# Variants of a minibinder against a Burkholderia DUF3022 domain-containing protein

Target, a DUF3022 domain-containing protein from Burkholderia: MAILSLLRQRKEKGRMPGISLQELAFAYRAGERCEIWAVECATESRPVWTVEVVLFDDKKSFSLQGQRGAQRTWRDFDRVASVLKETCPGLTEIKVKFANSPNNGGQQKVSENEQ

Starting minibinder: ESMAGLPEDDRRILGVLAESLEHARAAGGPDALARMEKIRDVMREYMADYPEAARRMVDINHDRAVQ

In silico complex, binder last:
Amino acid sequence: MAILSLLRQRKEKGRMPGISLQELAFAYRAGERCEIWAVECATESRPVWTVEVVLFDDKKSFSLQGQRGAQRTWRDFDRVASVLKETCPGLTEIKVKFANSPNNGGQQKVSENEQ
Amino acid sequence: ESMAGLPEDDRRILGVLAESLEHARAAGGPDALARMEKIRDVMREYMADYPEAARRMVDINHDRAVQ
Repeated sequence: MAILSLLRQRKEKGRMPGISLQELAFAYRAGERCEIWAVECATESRPVWTVEVVLFDDKKSFSLQGQRGAQRTWRDFDRVASVLKETCPGLTEIKVKFANSPNNGGQQKVSENEQ
Repeated sequence: ESMAGLPEDDRRILGVLAESLEHARAAGGPDALARMEKIRDVMREYMADYPEAARRMVDINHDRAVQ
């Protein structure tokens, strides 16, 4: 009955909820299968990288977020790879989506009216 | 209302682990018990490293504040 307080609440960001690095680290340590995507996003200057995580046997996708709930971005792919390896020790692969992908923005639909 | 004494970070971490536990239970299969046990071990490890979070989780589960 009172499970909702322990489960992730789903609100206006119904397409892609957020997950922190610490949450990802604990899910990974618990043996959860983590499909991790590094997503390159075009900007006016240099592209930036974001991370999306698929958990719970492909049932939920999450946008990697920082302390304030904002999506985390990195300028360098090497930095993204290092952070993910530190967060998920033993991780052997990640998937990459470059900014030229026809579906690049689809994985980042964070808000129906903002982005 | 069980969220009132629980820091957001602790609630989110324990919530992800609880969701992982429920998914392991629901999916079943030959590894279900081992996966559930591993998830429970990680929850215990988290609570041991963060006694404040564990204390508040107990309060929420007991439907009473323990101060």

All structures were computer-generated, and effects on binding were predicted from them rather than measured.

## Variant 1

With Gly15→Ile + Glu19→Trp applied to the starting binder, predicted binding stayed about flat, and the starting design remained the template. In helix 1, Gly15 had grazed target Leu7, while Glu19 had rested against target Leu7 and Phe56 and formed a salt bridge with Lys60. The variant could not be placed reliably, so its tolerance of larger side chains went unexplained.

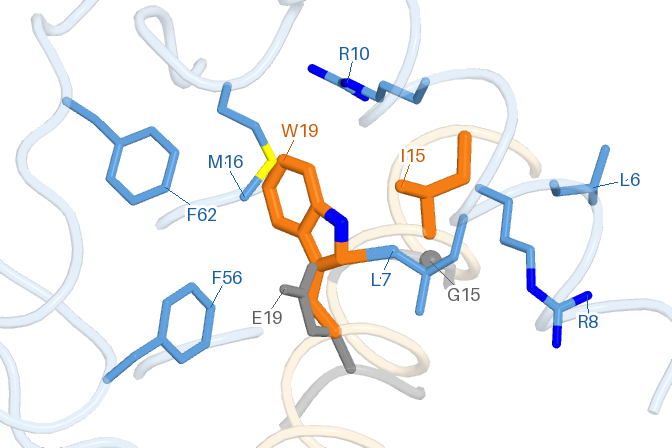
Gly15→Ile + Glu19→Trp near target Leu7 and Phe56, with old side chains in gray, new ones in orange and target residues in blue. Only one of the repeated predictions is pictured each time, with dashes for its possible hydrogen bonds; some don't hold up in repeat predictions, and the text doesn't count them.

## Variant 2

Ile39→Phe was evaluated, and this binder was predicted to bind more weakly than the template. Ile39, in helix 2, had sat against target Ala30. The phenylalanine's position was uncertain, but a rigid ring may have been too bulky so close to the target helix.

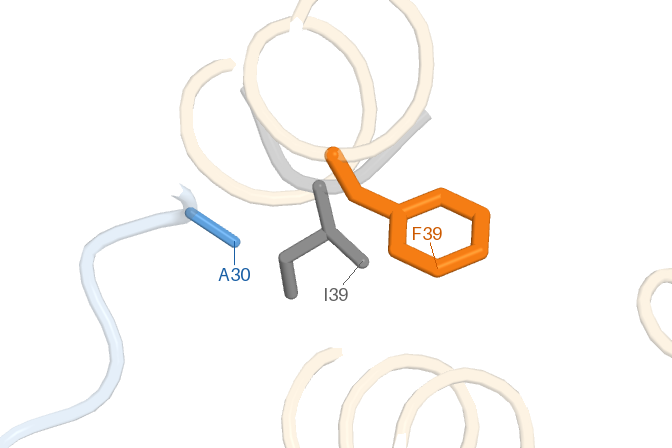
Ile39→Phe beside target Ala30.

## Variant 3

Compared with the template, His23→Ile + Arg35→Asn produced looser predicted binding. His23, in helix 1, had leaned on target Phe56, whereas Arg35, in helix 2, had only brushed target Glu32. Losing the contact between rings was a plausible cause, although the changes were not separated and the modelled complex was unreliable.

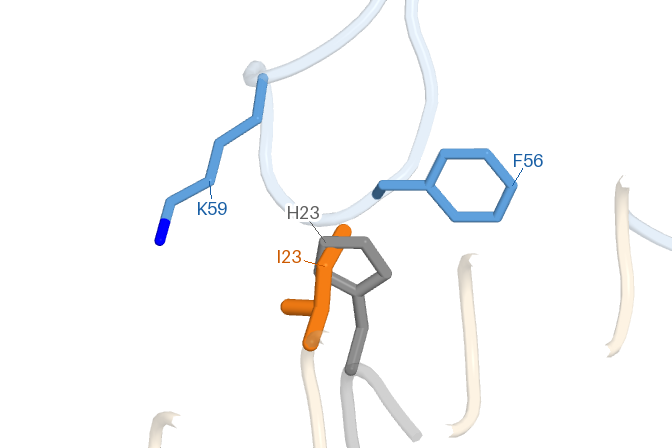
His23→Ile near target Phe56 and Lys59.

## Variant 4

According to the prediction, Val16→Met + Tyr46→Glu made the binder better at holding the target, and this variant became the template. In helix 1, Val16 had touched target Glu23, whereas the longer, flexible methionine reached a hydrophobic cluster of target Ile19, Phe26, Leu55, Phe56 and Phe62. In helix 2, position 46 exchanged contact with target Phe26 for a salt bridge to target Arg29.

The binder also shifted. Its His23 and Tyr50 gained hydrogen bonds to target Glu32 and Gln22, respectively, and its Met43 met target Phe26. Binder Ser20 lost its hydrogen bond to target Glu32, while binder Glu19 and Lys38 drew away from target Leu7 and Ala30. Hydrophobic burial, charge pairing and the shift could each have contributed.

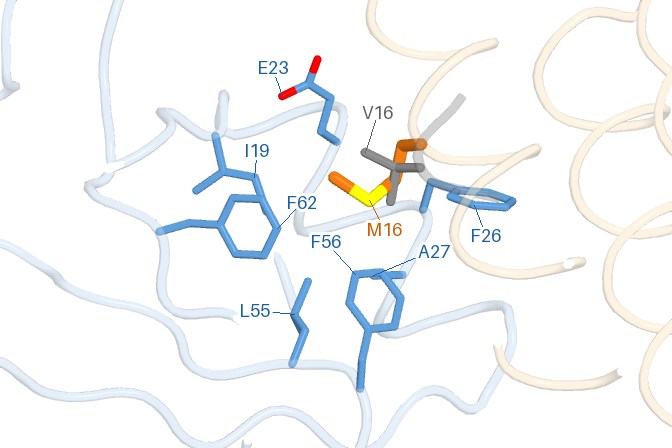
Val16→Met among target Ile19, Glu23, Phe26, Leu55, Phe56 and Phe62.

## Variant 5

When Glu19→Phe was introduced into the template, predicted binding declined. The new ring in helix 1 lay against target Phe56 and Lys60 but could not reproduce the glutamate's salt bridge to that lysine. Binder Met16 also lost contact with target Ile19, suggesting that the ring disturbed the neighboring hydrophobic fit.

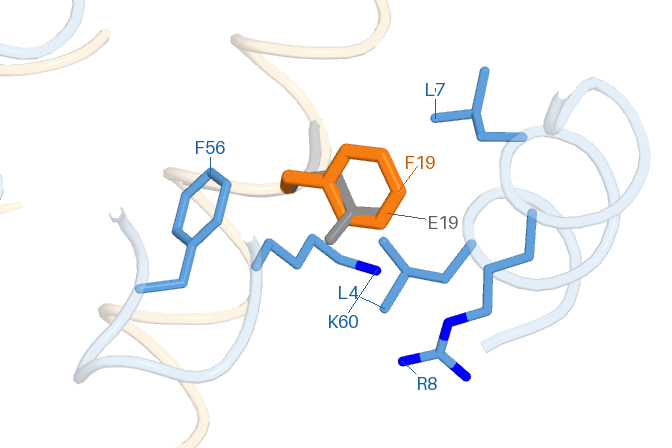
Glu19→Phe near target Leu7, Phe56 and Lys60, with the old binder superimposed on the new pose.

## Variant 6

With Met16→Arg applied to the binder, predicted binding went down sharply. No dependable arrangement of the complex emerged. Met16 had nestled among nonpolar target residues, including Ile19, Phe26 and Phe62, where burying a charged guanidinium group would probably be costly.

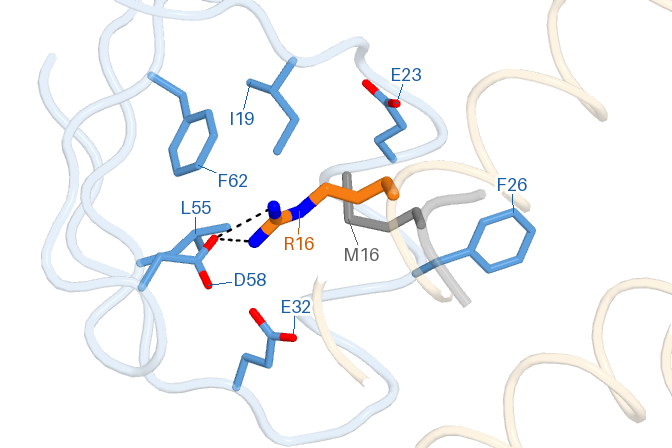
Met16→Arg near target Ile19, Glu23, Phe26, Leu55 and Phe62.

## Variant 7

Met16→Thr + Tyr50→Ser was evaluated, and the binder was predicted to bind far more weakly than the template. Its placement was uncertain, but threonine was probably too short and polar to fill the target's hydrophobic cluster. Serine, in a binder loop, was likewise unlikely to reach target Gln22, the hydrogen-bond partner of Tyr50. Either loss could have mattered.

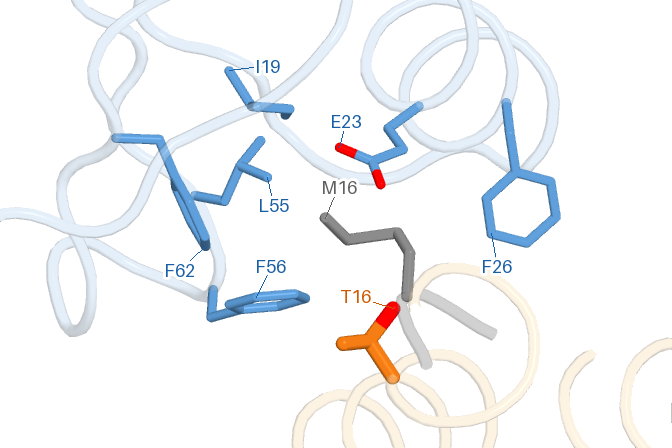
Met16→Thr near target Ile19, Phe26, Leu55, Phe56 and Phe62, with the variant superimposed on the template's pose.

## Variant 8

Relative to the template, His23→Val + Met43→Ile produced much looser computed binding. His23 had hydrogen-bonded to target Glu32 and Asp57 while touching Phe56, and Met43, in helix 2, had contacted target Phe26. The new contacts could not be assigned. Valine cannot form side-chain hydrogen bonds, and branched isoleucine may have fitted the ring less well, but neither change was isolated.

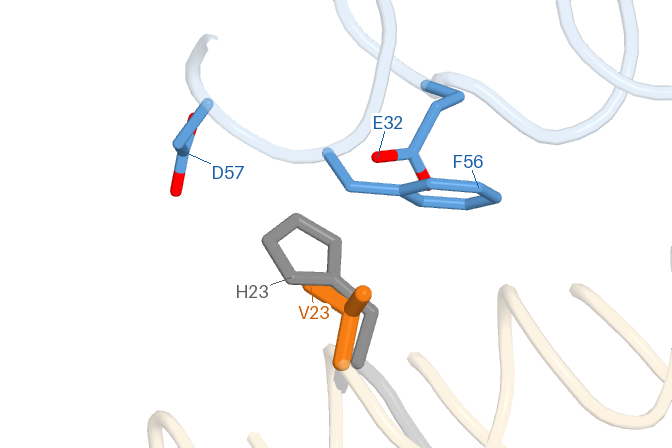
His23→Val near target Glu32, Phe56 and Asp57, with the variant overlaid on the template's pose.

## Variant 9

According to the prediction, Ser20→Pro + Lys38→His made the binder far worse at holding the target. Ser20 had lain against target Phe26, while Lys38, in helix 2, had merely skimmed target Arg29, Ala30 and Gly31. The variant's docking was unresolved. Proline lacks a backbone amide hydrogen and may have distorted helix 1, although the histidine could also have contributed.

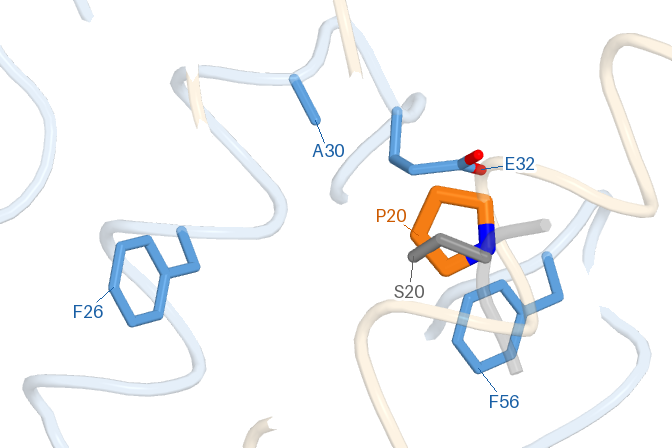
Ser20→Pro near target Phe26, Ala30, Glu32 and Phe56.

## Variant 10

When Ile13→Leu was introduced, predicted binding improved greatly, and the variant became the template. Both side chains reached from helix 1 to target Gln22 and Glu23, so the contacts did not explain the gain. Leucine branches farther from the backbone and favors helices more than isoleucine does, which may have steadied the helix or refined the fit.

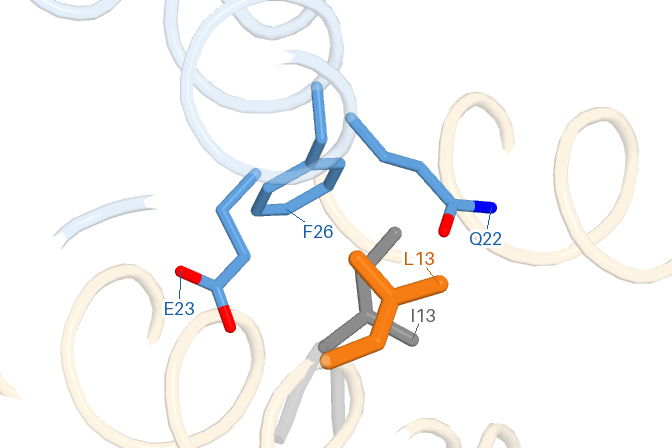
Ile13→Leu beside target Gln22, Glu23 and Phe26.

## Variant 11

With Leu13→Pro + Glu45→Val applied to the new template, predicted binding fell steeply. Leu13 had rested on target Gln22 and Glu23, but proline made no consistent contact and may have disrupted helix 1. In helix 2, the salt bridge from Glu45 to target Arg29 gave way to a glancing touch by valine. The cost could not be divided between the changes.

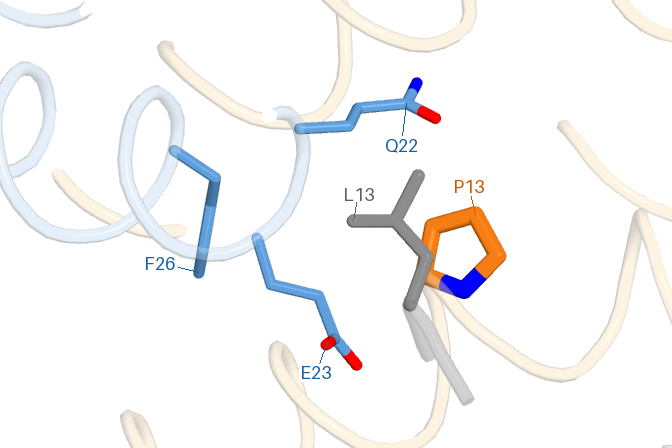
Leu13→Pro beside target Gln22, Glu23 and Phe26.

## Variant 12

Leu17→Lys was evaluated, and its modelled binding was far weaker than the template's. Lysine retained leucine's contact from helix 1 to target Phe26, while binder Leu13 gained contact with that ring and binder Ile39 lost it. A charge in these nonpolar surroundings was probably unfavorable and may have unsettled the packing between the binder's helices.

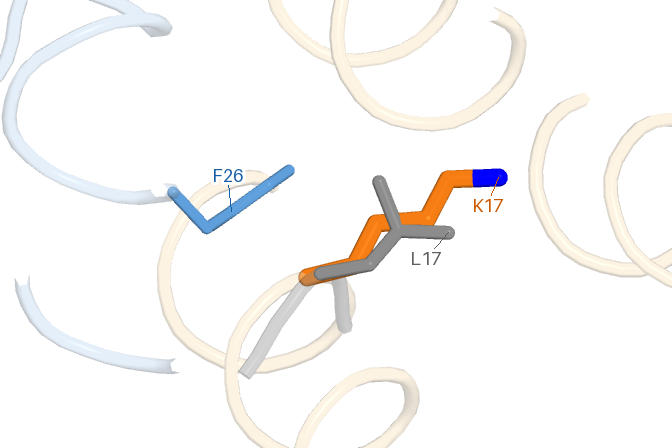
Leu17→Lys beside target Phe26, with the old binder superimposed on the new pose.

## Variant 13

Compared with the template, His23→Met produced far looser predicted binding. Although the variant could not be positioned with confidence, methionine could hardly replace the histidine's hydrogen bonds to target Glu32 and Asp57. Together with the isoleucine and valine variants, this suggested that hydrophobicity beside target Phe56 was not enough at this position.

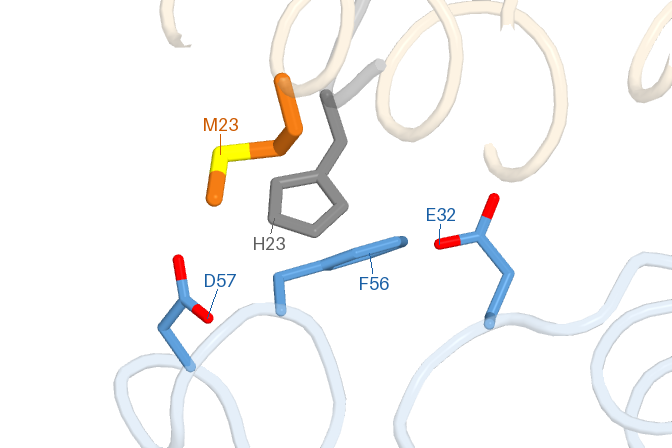
His23→Met near target Glu32, Phe56 and Asp57.

## Variant 14

According to the prediction, Tyr50→Asn made the binder much worse at holding the target. The loop tyrosine had hydrogen-bonded to target Gln22, and no trustworthy geometry was obtained for its replacement. Asparagine, like the serine tried earlier, is polar but short, so reach or the ring itself appeared to matter.

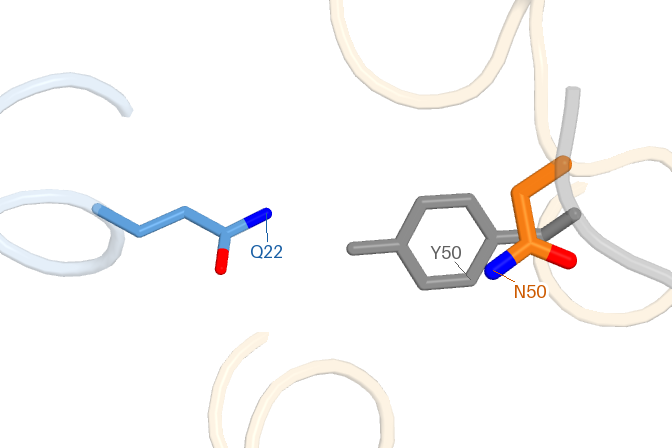
Tyr50→Asn near target Gln22.

## Variant 15

When Asp10→Thr + Glu19→Ser was introduced, predicted binding improved, and both helix 1 changes were carried into the template. Position 10 had no persistent target contact before or after. Ser19 still touched target Phe56 but gave up the glutamate's packing and salt bridge with target Lys60, so that pairing appeared dispensable. The contacts did not account for the gain, and neither change could be credited alone.

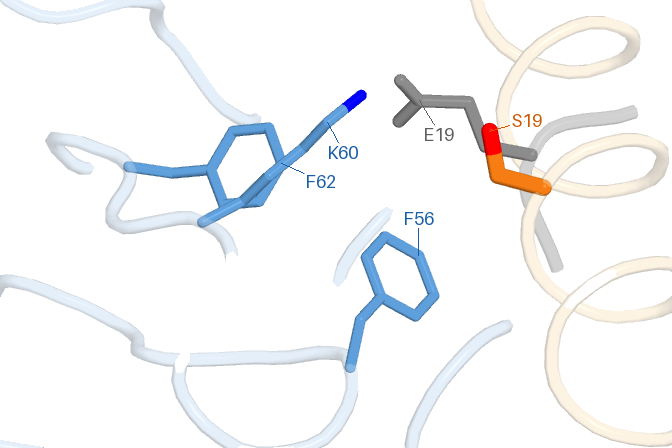
Glu19→Ser near target Phe56, Lys60 and Phe62.

## Variant 16

With Arg12→Leu + Val42→Ala applied to the binder, predicted binding dropped greatly. Arg12, in helix 1, had lain along target Glu23, formed a salt bridge with it and hydrogen-bonded to the backbone of target Gly18. Val42, in helix 2, had fitted against target Phe26, Arg29 and Ala30. The new interface was uncertain, and lost polar bonds, reduced packing or both could have been responsible.

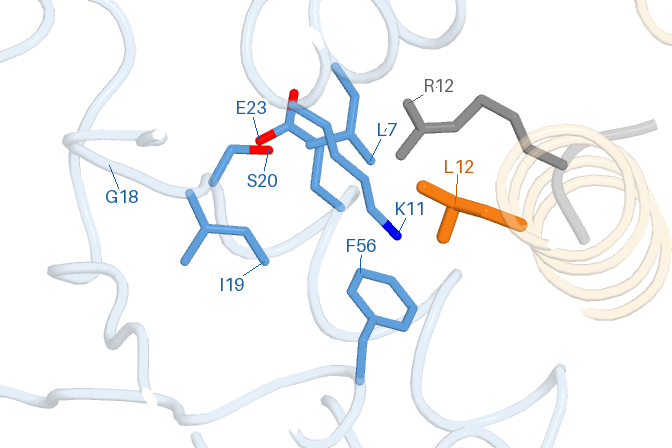
Arg12→Leu near target Gly18, Ile19, Ser20 and Glu23.

## Variant 17

Ile39→Ala was evaluated, and the binder was predicted to bind about as strongly as the template, which was retained. Alanine kept the contact from helix 2 to target Phe26. Binder Ser20 gained packing and a hydrogen bond with target Glu32, while binder Val42 lost contact with target Ala30. These adjustments may have offset one another, and position 39 seemed to accept a smaller side chain more readily than a larger one.

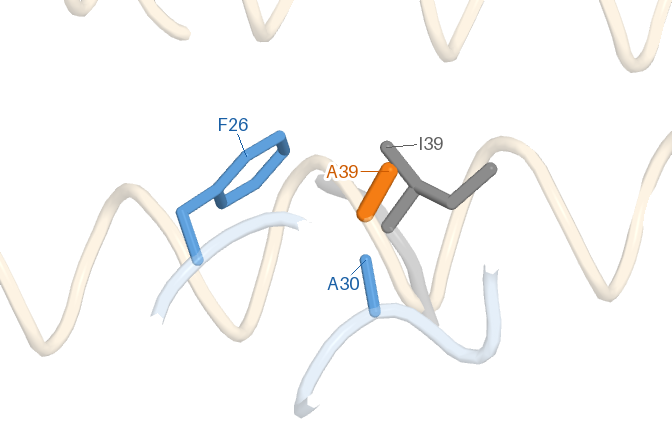
Ile39→Ala beside target Phe26 and Ala30.

## Final design and predicted preferences

Variant 15 ranked best overall, with far better predicted binding than the start. It carried Asp10→Thr + Ile13→Leu + Val16→Met + Glu19→Ser + Tyr46→Glu.

Final sequence: ESMAGLPEDTRRLLGMLASSLEHARAAGGPDALARMEKIRDVMREEMADYPEAARRMVDINHDRAVQ

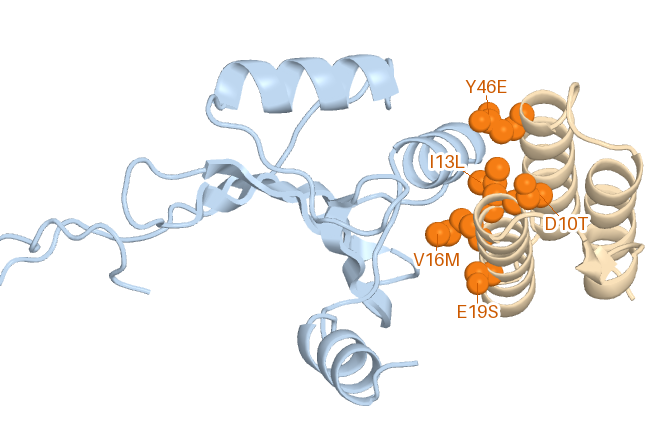
The final complex, with the target in pale blue, the binder in pale orange and side chains that differ from the start as orange spheres.

The predictions favored a nonpolar center around target Phe26, formed by binder Met16, Leu17, Ile39, Val42 and Met43. Position 16 appeared to need a long, uncharged side chain that also reached target Ile19 and Phe62. At position 13, against target Gln22 and Glu23, leucine was strongly preferred to isoleucine.

Around this center, the favored design matched the target's polar groups. Binder His23 bonded to target Glu32 and Asp57, and binder Tyr50 to target Gln22, and replacing either alone was very costly. Binder Arg12 paired with target Glu23, and binder Glu45 and Glu46 with target Arg29, although these positions were tested only in combined changes. Position 19 accepted a small serine, and position 39 an alanine.

The predictions argued against positive charge at binder positions 16 and 17, nonpolar replacements for His23, short side chains at 50, phenylalanine at 19 or 39 and, on the evidence of paired changes, proline within helix 1.